# Reshaping a nanobody against a LytTR-type domain

The target is an HTH LytTR-type domain-containing protein from a Flavobacteriales bacterium.

Target sequence: MPEQANKLEQKPQAMRTDTNGGNKERILIKANYQLVPVNLDEILFIKALSDYVIIKTTTGKYITLSTMKDMVSSLPENVFVRSHRSFIVNLDKVSAVKGSTIEIRDSEMRFSVPIGRAYKKDFKASLNAA

Starting nanobody, numbered sequentially along the chain like the target: QVQLVESGGGLVQAGGSLRLSCAASGFTDPVWRMEWYRQAPGKEREGVASIRAKGHGTRYADSVKGRFTISRDNAKNTVYLQMNSLKPEDTAVYYCNVIVLVGGDYTKTYWGQGTQVTVSA

In silico complex, binder last:
């Protein structure tokens, strides 16, 4: 039997942008001891929680062990942008940006996500590029 | 000063097509996003489609995916909504909005007056 050096280094990849309404883009995350697919277009924002991140979606939330760095690098950079030490936002869900606050739309619900001082320049550049 | 001129609405039979246009002018700030919303009588206004000013990021309500296509002409600062396979439930006033980035720091939203779309059986 091979050394069973399992190829677990393949973390879930951010899927391609859905250009034709074909396959939805998804990321596989480890939650509750199993791999769970999460549709990227359902993610509103991602928040740090100690050694975990909370992935807030239109249908609920998922909690997975990850750094913010690893999480943001696994997602499409033209869509998911880090706004704060503790937040990643989905630019497609942003309804307004005012001062250091991002408003995020989820049907009839609104969420507010901060822009951290150290992140403001890069976030502003991402807004202008979007 | 700022103007949003919507056109292309009207009466059409089920299964037909319409193309809405929204021409935006008078802005001194760069456009970030253009969107279409609709509101049927007695219902809440709902998002229909959205397009980012740069790149090709588009988003659609589930109810219109595969039938409606949003596009824009960057030179004319105009957004279009191609509506195919229209159904009576698509009957609504369709509103355009334009979202600009002020100083690259915050967004400001401008709304059009709306154009009526009526789909008859």
């Amino acid at each position: 039997m091979p050394e069973q050096a399992n190829k677990l280094e393949q973390k879930p990849q951010a899927m391609r942008t859905d250009t034709n309404g074909g396959n939805k883009e998804r990321i596989l995350i480890k939650a509750n001891y199993q791999l769970v697919p999460v549709n990227l277009d359902e993610i509103l924002f991602i928040k740090a929680l100690s050694d975990y991140v909370i992935i807030k979606t239109t249908t609920g939330k998922y909690i997975t062990l990850s750094t913010m760095k690893d999480m943001v690098s696994s997602l499409p950079e033209n869509v998911f942008v880090r706004s704060h030490r503790s937040f990643i936002v989905n630019l497609d869900k942003v309804s307004a940006v005012k001062g250091s606050t991002i408003e995020i739309r989820d049907s009839e619900m609104r969420f507010s996500v901060p822009i951290g001082r150290a992140y403001k320049k890069d976030f502003k550049a991402s807004l202008n590029a979007a | 000063q700022v103007q949003l001129v919507e056109s292309g609405g009207g009466l059409v039979q089920a299964g037909g097509s319409l193309r809405l246009s929204c021409a935006a002018s008078g802005f001194t700030d760069p456009v970030w996003r253009m969107e279409w919303y609709r509101q049927a009588p007695g219902k809440e206004r709902e998002g229909v489609a959205s397009i980012r000013a740069k790149g090709h990021g588009t988003r659609y309500a589930d109810s219109v995916k595969g039938r409606f296509t949003i596009s824009r002409d960057n030179a004319k600062n105009t957004v279009y909504l191609q509506m195919n396979s229209l159904k009576p439930e698509d009957t609504a006033v369709y509103y355009c909005n334009v979202i600009v980035l002020v100083g690259g720091d915050y967004t400001k939203t401008y709304w059009g007056q709306g154009t009526q779309v009526t789909v008859s059986a």

Every structure and outcome here is computed, a prediction of interface quality that no experiment has tested.

## The loops around target Asn128

We begin in CDR3 of the binder with L101Y. The original leucine rests against Leu127 and Asn128, both in a helix of the target. By the score, the tyrosine version is inferior to the starting design. The prediction cannot place it on the target with confidence, so we have no new contacts to read. Perhaps this spot suits a compact aliphatic side chain better than a long, rigid ring with a polar tip. We keep the leucine.

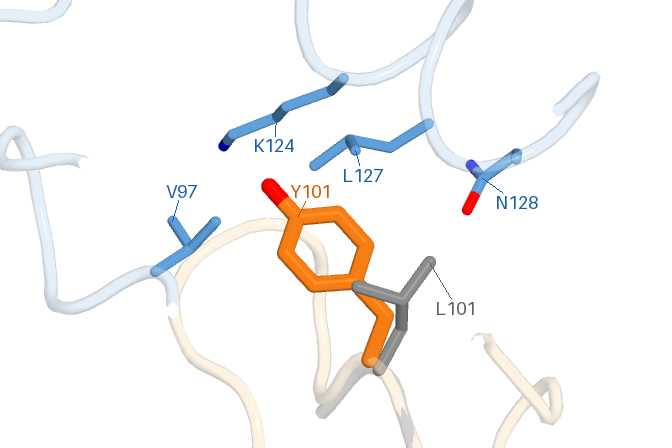
L101Y near target Val97, Lys124, Leu127 and Asn128, with the old side chain in gray, the new one in orange and the target's residues in blue. Only one of the repeated predictions is pictured each time, with dashes for its possible hydrogen bonds; the description keeps to bonds found in a majority of the models.

Now move across to CDR2 for K54I. Binder Lys54 makes a hydrogen bond to the backbone of that same target Asn128. This change is far inferior by the score, and again no reliable bound arrangement emerges. Lysine carries a hydrogen-bond donor at the end of a flexible chain, whereas isoleucine is short, branched and nonpolar. Losing that reach to the target's backbone is a plausible cause, and the starting design remains the running best.

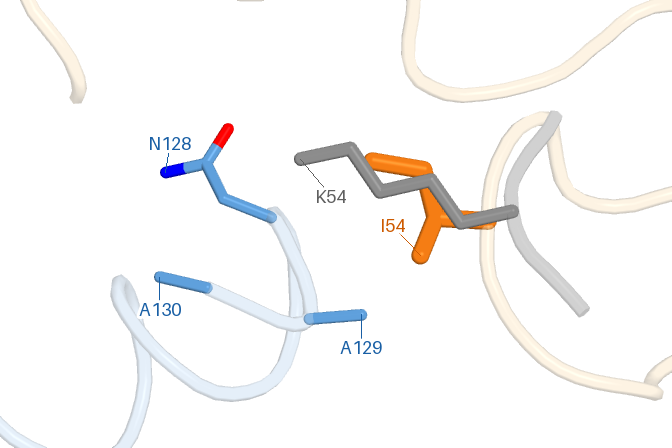
K54I alongside target Asn128, Ala129 and Ala130.

The next step is D29S, in CDR1, where the binder's aspartate has no lasting contact with the target. The score rates the serine design superior, and it becomes the running best. Serine makes no lasting contact either, although elsewhere binder Thr107 now leans on target Ala96. The contacts do not really explain the gain. Removing a negative charge might alter how the loop settles, but that is a guess. From here on, we carry Ser29.

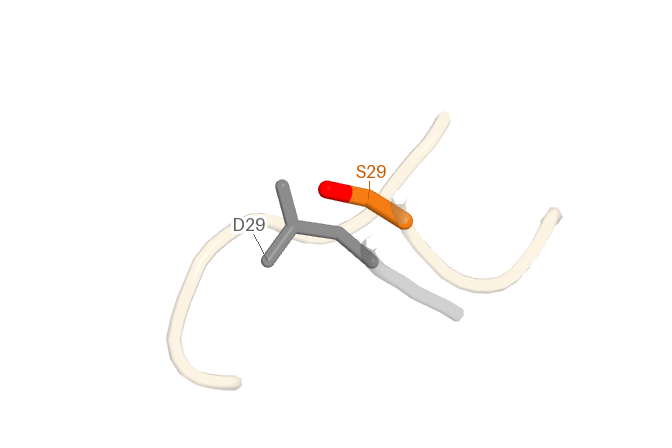
D29S, with no target residue close enough to be drawn.

## CDR3 between the target's helix and strand

Let's return to binder Leu101, with its packing against target Leu127 and Asn128, and try L101P. The result is far inferior to the running best by the score, and the model offers no trustworthy complex. Proline has less reach than leucine, restricts the backbone and removes its amide hydrogen. Taken with the tyrosine, this suggests that the position needs both leucine's shape and an ordinary backbone. Leucine stays.

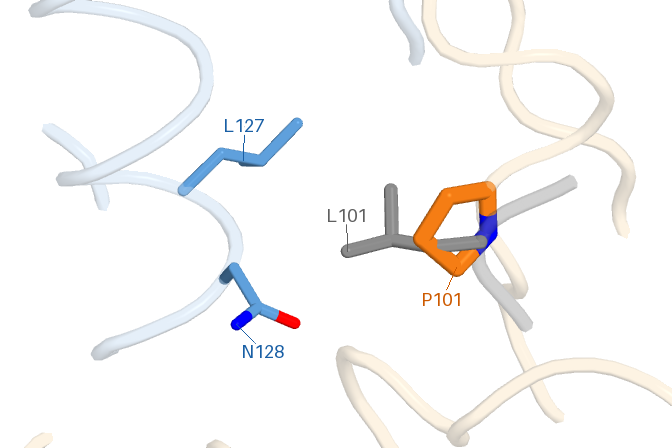
L101P next to target Leu127 and Asn128.

Three residues along, we have G104L. Binder Gly104 uses its backbone to form a hydrogen bond with target Asn128. With leucine there, the design is far inferior by the score, and its position on the target becomes uncertain. Remember that glycine can adopt backbone angles that are costly for other residues, and it lets a loop come very close to its partner. A leucine could interfere with either, so we leave this change behind.

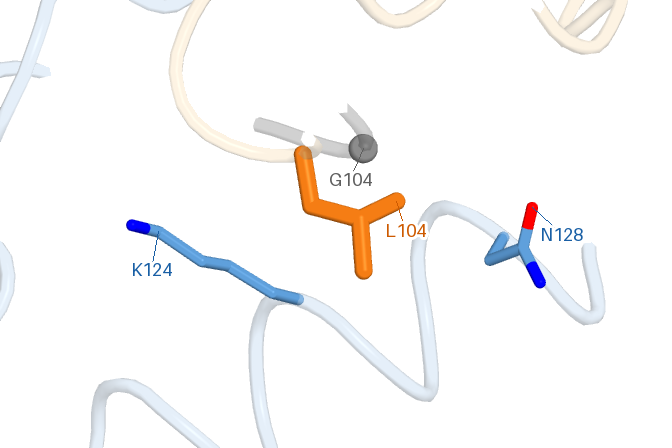
G104L near target Lys124 and Asn128.

What about a charged residue in the same place? G104E replaces that glycine, the binder's backbone link to target Asn128, with glutamate. The score puts this one far below the running best too, and no dependable binding mode appears. You might imagine glutamate pairing with the nearby target Lys124, but we have no evidence that it does. Since a greasy side chain and an acidic one fare alike, the likely problem is having a side chain here at all.

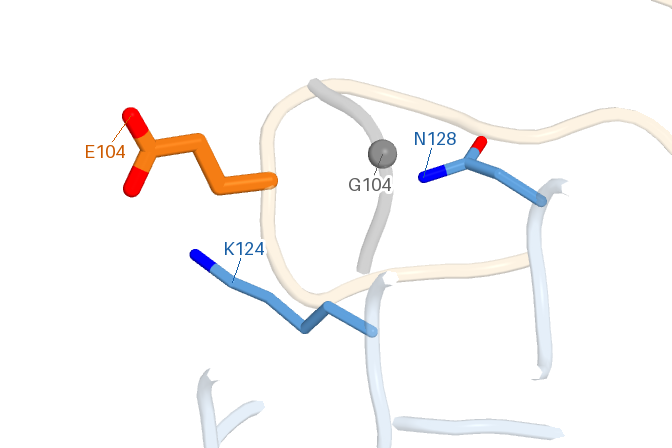
G104E near target Lys124 and Asn128.

With Gly104 retained, we turn to Y106L. The binder's tyrosine lies against Lys98, on a strand of the target. Leucine proves far inferior by the score, and the prediction no longer settles on a convincing complex. The change removes both the aromatic ring and the hydroxyl, and without a reliable structure we cannot tell which matters. We can only infer that a plain hydrophobic side chain is not enough here. The running best is unchanged.

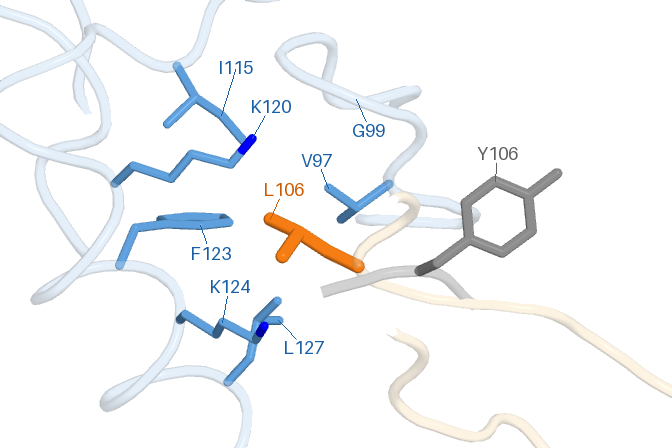
Y106L with surrounding target residues, including Val97, Gly99, Lys120, Lys124 and Leu127.

Next comes G103A, which adds just a methyl group. The backbone of binder Gly103 is hydrogen-bonded to target Lys124. By the score, the alanine design is far inferior. Ala103 has no persistent contact with the target, and binder Asp105 trades its packing against target Lys124 for a salt bridge with it. It looks as though even a methyl disturbs this stretch of the loop, and the new charge pair does not make up for it. We keep the glycine.

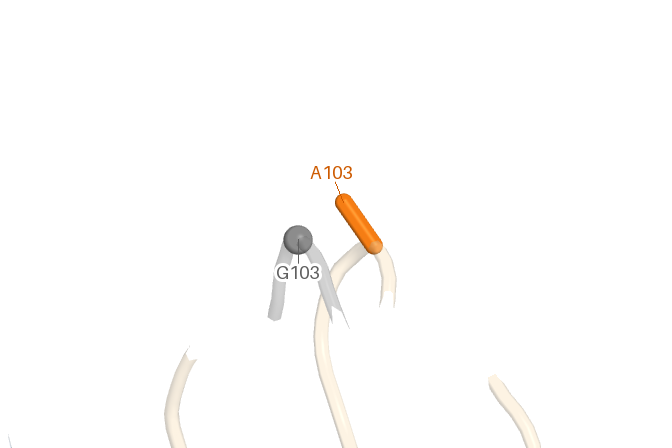
G103A, with no target residue near enough to be shown.

Back at binder position 106, Y106W puts a larger aromatic in place of the tyrosine that rests on target Lys98. This, too, is far inferior by the score. Yet tryptophan still packs against that lysine, and binder Asp105 gains a salt bridge to target Lys124. Those contacts leave the drop unexplained. The extra bulk may strain the loop, but the safer lesson is that keeping a contact does not guarantee an equally good design. Tryptophan is set aside.

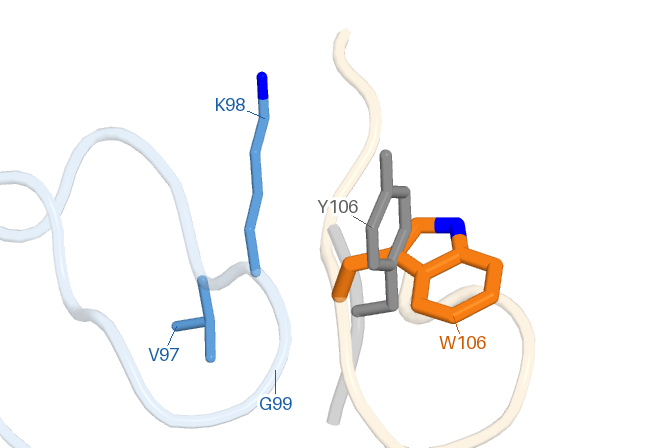
Y106W beside target Val97, Lys98 and Gly99.

Now consider that aspartate itself, with D105T. In the running best, binder Asp105 forms a salt bridge with target Lys120, packs against target Lys124 and makes a main-chain hydrogen bond with the backbone of target Gly99. The threonine design comes out inferior by the score. It preserves the backbone bond and touches both lysines, but a neutral side chain cannot form the salt bridge. An acid probably suits this positively charged patch better, so Asp105 remains.

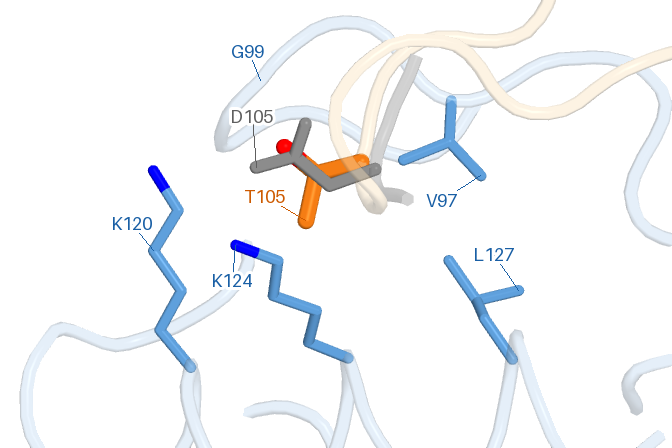
D105T among target Val97, Gly99, Lys120, Lys124 and Leu127.

That brings us to T107W. Binder Thr107 lies along the target's strand, packing against Ala96 and Val97. It pairs backbone to backbone with target Val97, bonds to that residue's backbone through its side chain, and makes a main-chain hydrogen bond to target Lys98. The score ranks tryptophan far inferior, and the complex cannot be modelled with confidence. Pairing with a strand demands a close approach, and tryptophan likely obstructs it while also giving up threonine's hydroxyl. We stay with threonine.

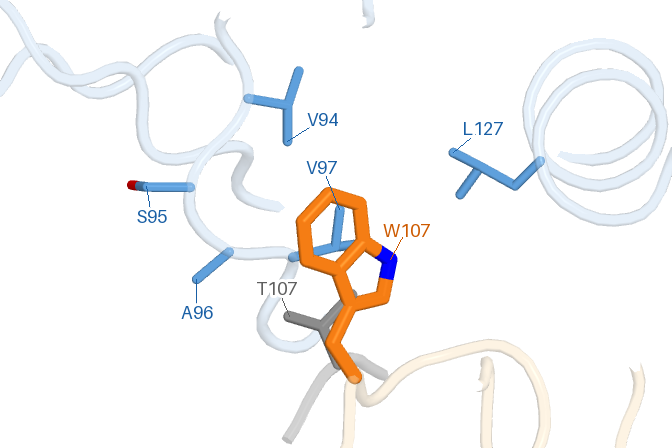
T107W by target Val94, Ser95, Ala96, Val97 and Leu127.

## The sites around target Asp92, Gly99 and Ala130

In CDR2, the next change is R52A. Binder Arg52 forms a salt bridge with target Asp92, donates a hydrogen bond to the backbone of target Asn78 and packs on target Ala130. Alanine is far inferior by the score, leaving no credible bound structure. It removes charge, reach and hydrogen bonding at once, so we cannot blame any one of them. The position seems to need a side chain substantial enough to engage the target, and the alanine is dropped.

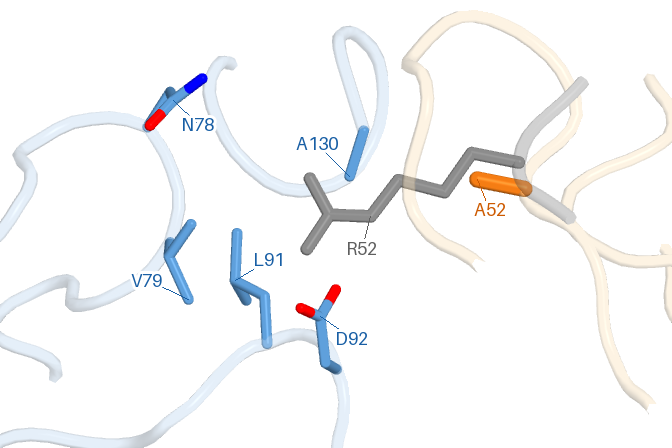
R52A facing target Asn78, Val79, Leu91, Asp92 and Ala130.

We come back to CDR3 with Y106N, again replacing the binder tyrosine that lies on target Lys98. This design is superior by the score and takes over as the running best. In place of that packing, asparagine makes a hydrogen bond to the backbone of target Gly99. Meanwhile, binder Asp105 loses its own backbone bond to that glycine, and binder Lys54 loses its packing on target Ala130.

Why might asparagine help when leucine and tryptophan do not? It is about the size of leucine but polar, and much smaller than tryptophan. A compact amide that can meet the target's backbone may be worth more here than hydrophobic surface. We now carry Ser29 and Asn106.

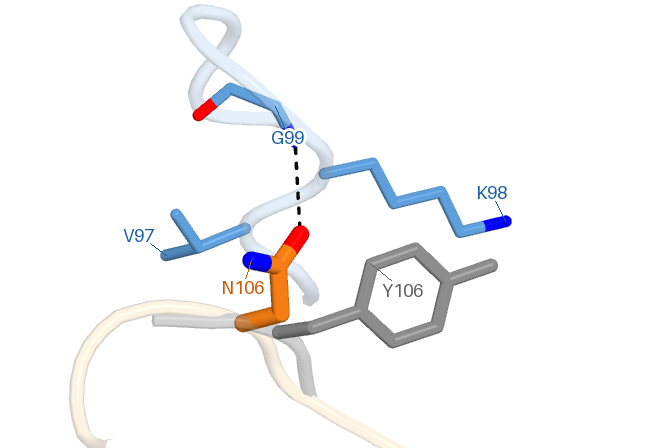
Y106N beside target Val97, Lys98 and Gly99.

On that background we try K54R, keeping the positive charge of the binder lysine that bonds to the backbone of target Asn128. By the score, arginine is inferior to the running best. It packs against target Ala130, but the hydrogen bond is gone. Alongside the isoleucine result, this suggests that charge alone is not enough, and that lysine's slender chain and small tip place the donor better. Lys54 stays.

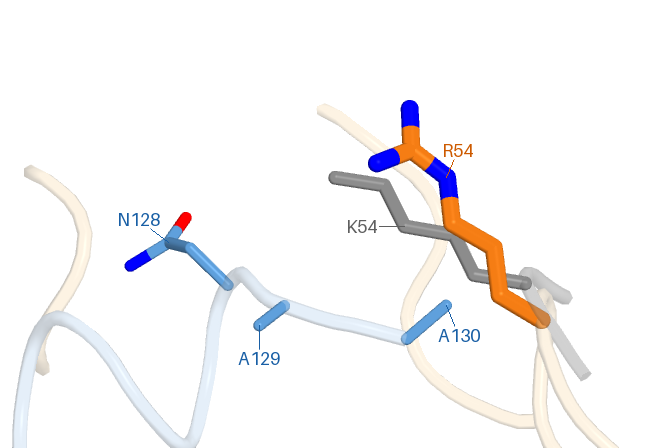
K54R alongside target Asn128, Ala129 and Ala130.

Then there is T107I. The binder's threonine still packs on target Ala96 and Val97, and holds the backbone of that valine through both its main chain and its side chain. The isoleucine design is far inferior by the score, with no secure placement on the target. Isoleucine branches just as threonine does, but it is larger and has no hydroxyl. Both it and tryptophan point toward a need for a small side chain that can hydrogen-bond to the strand, so we retain Thr107.

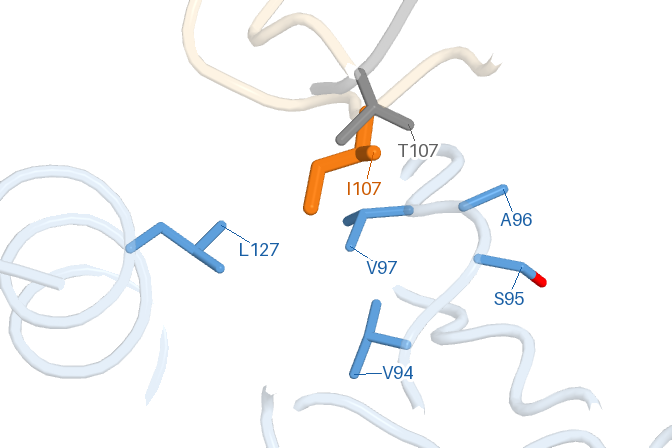
T107I by target Val94, Ser95, Ala96, Val97 and Leu127.

Now take R52Y, which replaces the binder arginine that bridges to target Asp92, bonds to the backbone of target Asn78 and touches target Ala130. The score finds this design far superior, and it becomes the running best. Tyrosine hydrogen-bonds to the backbones of target Leu91 and Asp92 and to the Asp92 side chain, while keeping the packing on Ala130. Elsewhere, binder Trp32 gains packing on target Ala130, binder Lys54 on target Ala129, and framework Glu44 gains a hydrogen bond to target Ser107.

So the salt bridge at this position is dispensable. A rigid ring with a hydroxyl seems to supply the reach and bonding that alanine lacks, and it may seat the surrounding binder better than arginine does.

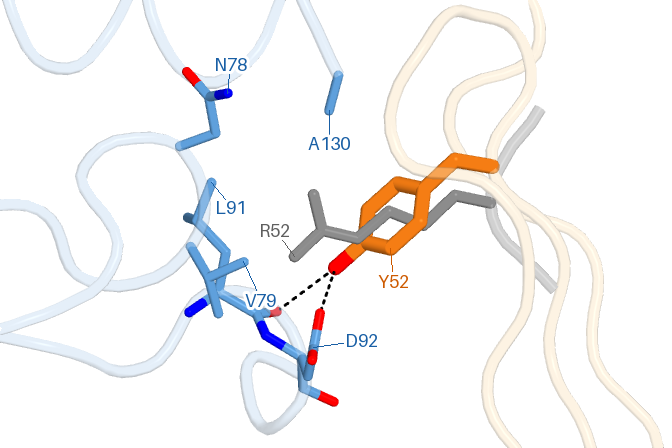
R52Y facing target Asn78, Val79, Leu91, Asp92 and Ala130.

## What the target asks of a binder

The best design overall is D29S+R52Y+Y106N. It is far superior to the start by the score, and its interface is predicted with confidence.

Final sequence: QVQLVESGGGLVQAGGSLRLSCAASGFTSPVWRMEWYRQAPGKEREGVASIYAKGHGTRYADSVKGRFTISRDNAKNTVYLQMNSLKPEDTAVYYCNVIVLVGGDNTKTYWGQGTQVTVSA

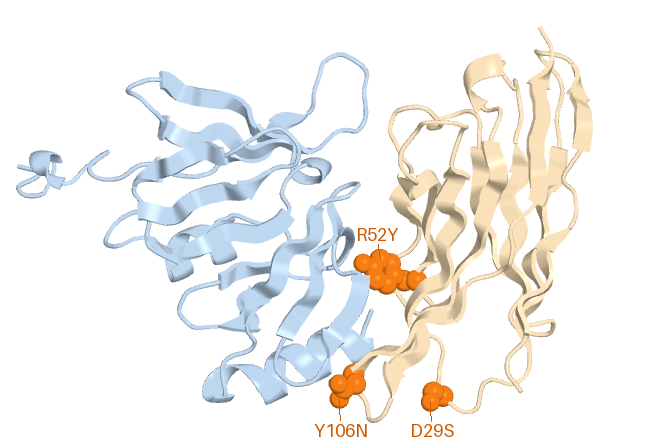
The whole final complex, with the target in pale blue, the binder in pale orange and the side chains that differ from the start as orange spheres.

The predictions favor a binder that makes hydrogen bonds to the target's backbone. In CDR2, that means tyrosine at position 52 for target Leu91 and Asp92, and lysine at 54 for target Asn128. In CDR3, it means small polar side chains: Asn106 for target Gly99 and Thr107 for target Val97.

Along the target's helix, they favor leucine at binder position 101 against target Leu127 and Asn128, glycines at binder positions 103 and 104, and an acid at 105 near the target's lysines. In CDR1, Ser29 is preferred to aspartate for reasons that remain unclear. Binder Trp32 and Arg33 also contact the target, packing on Val94 and Leu127 and bonding to the backbone of Leu91 respectively, but neither is varied here.

What the predictions argue against is adding side chains to those glycines, putting tyrosine or proline at binder position 101, trimming 52 to alanine, or swapping Lys54 even for arginine. They also disfavor leucine or tryptophan at 106 and larger hydrophobic residues at 107, where this target appears to prefer a well-placed hydrogen bond to extra bulk.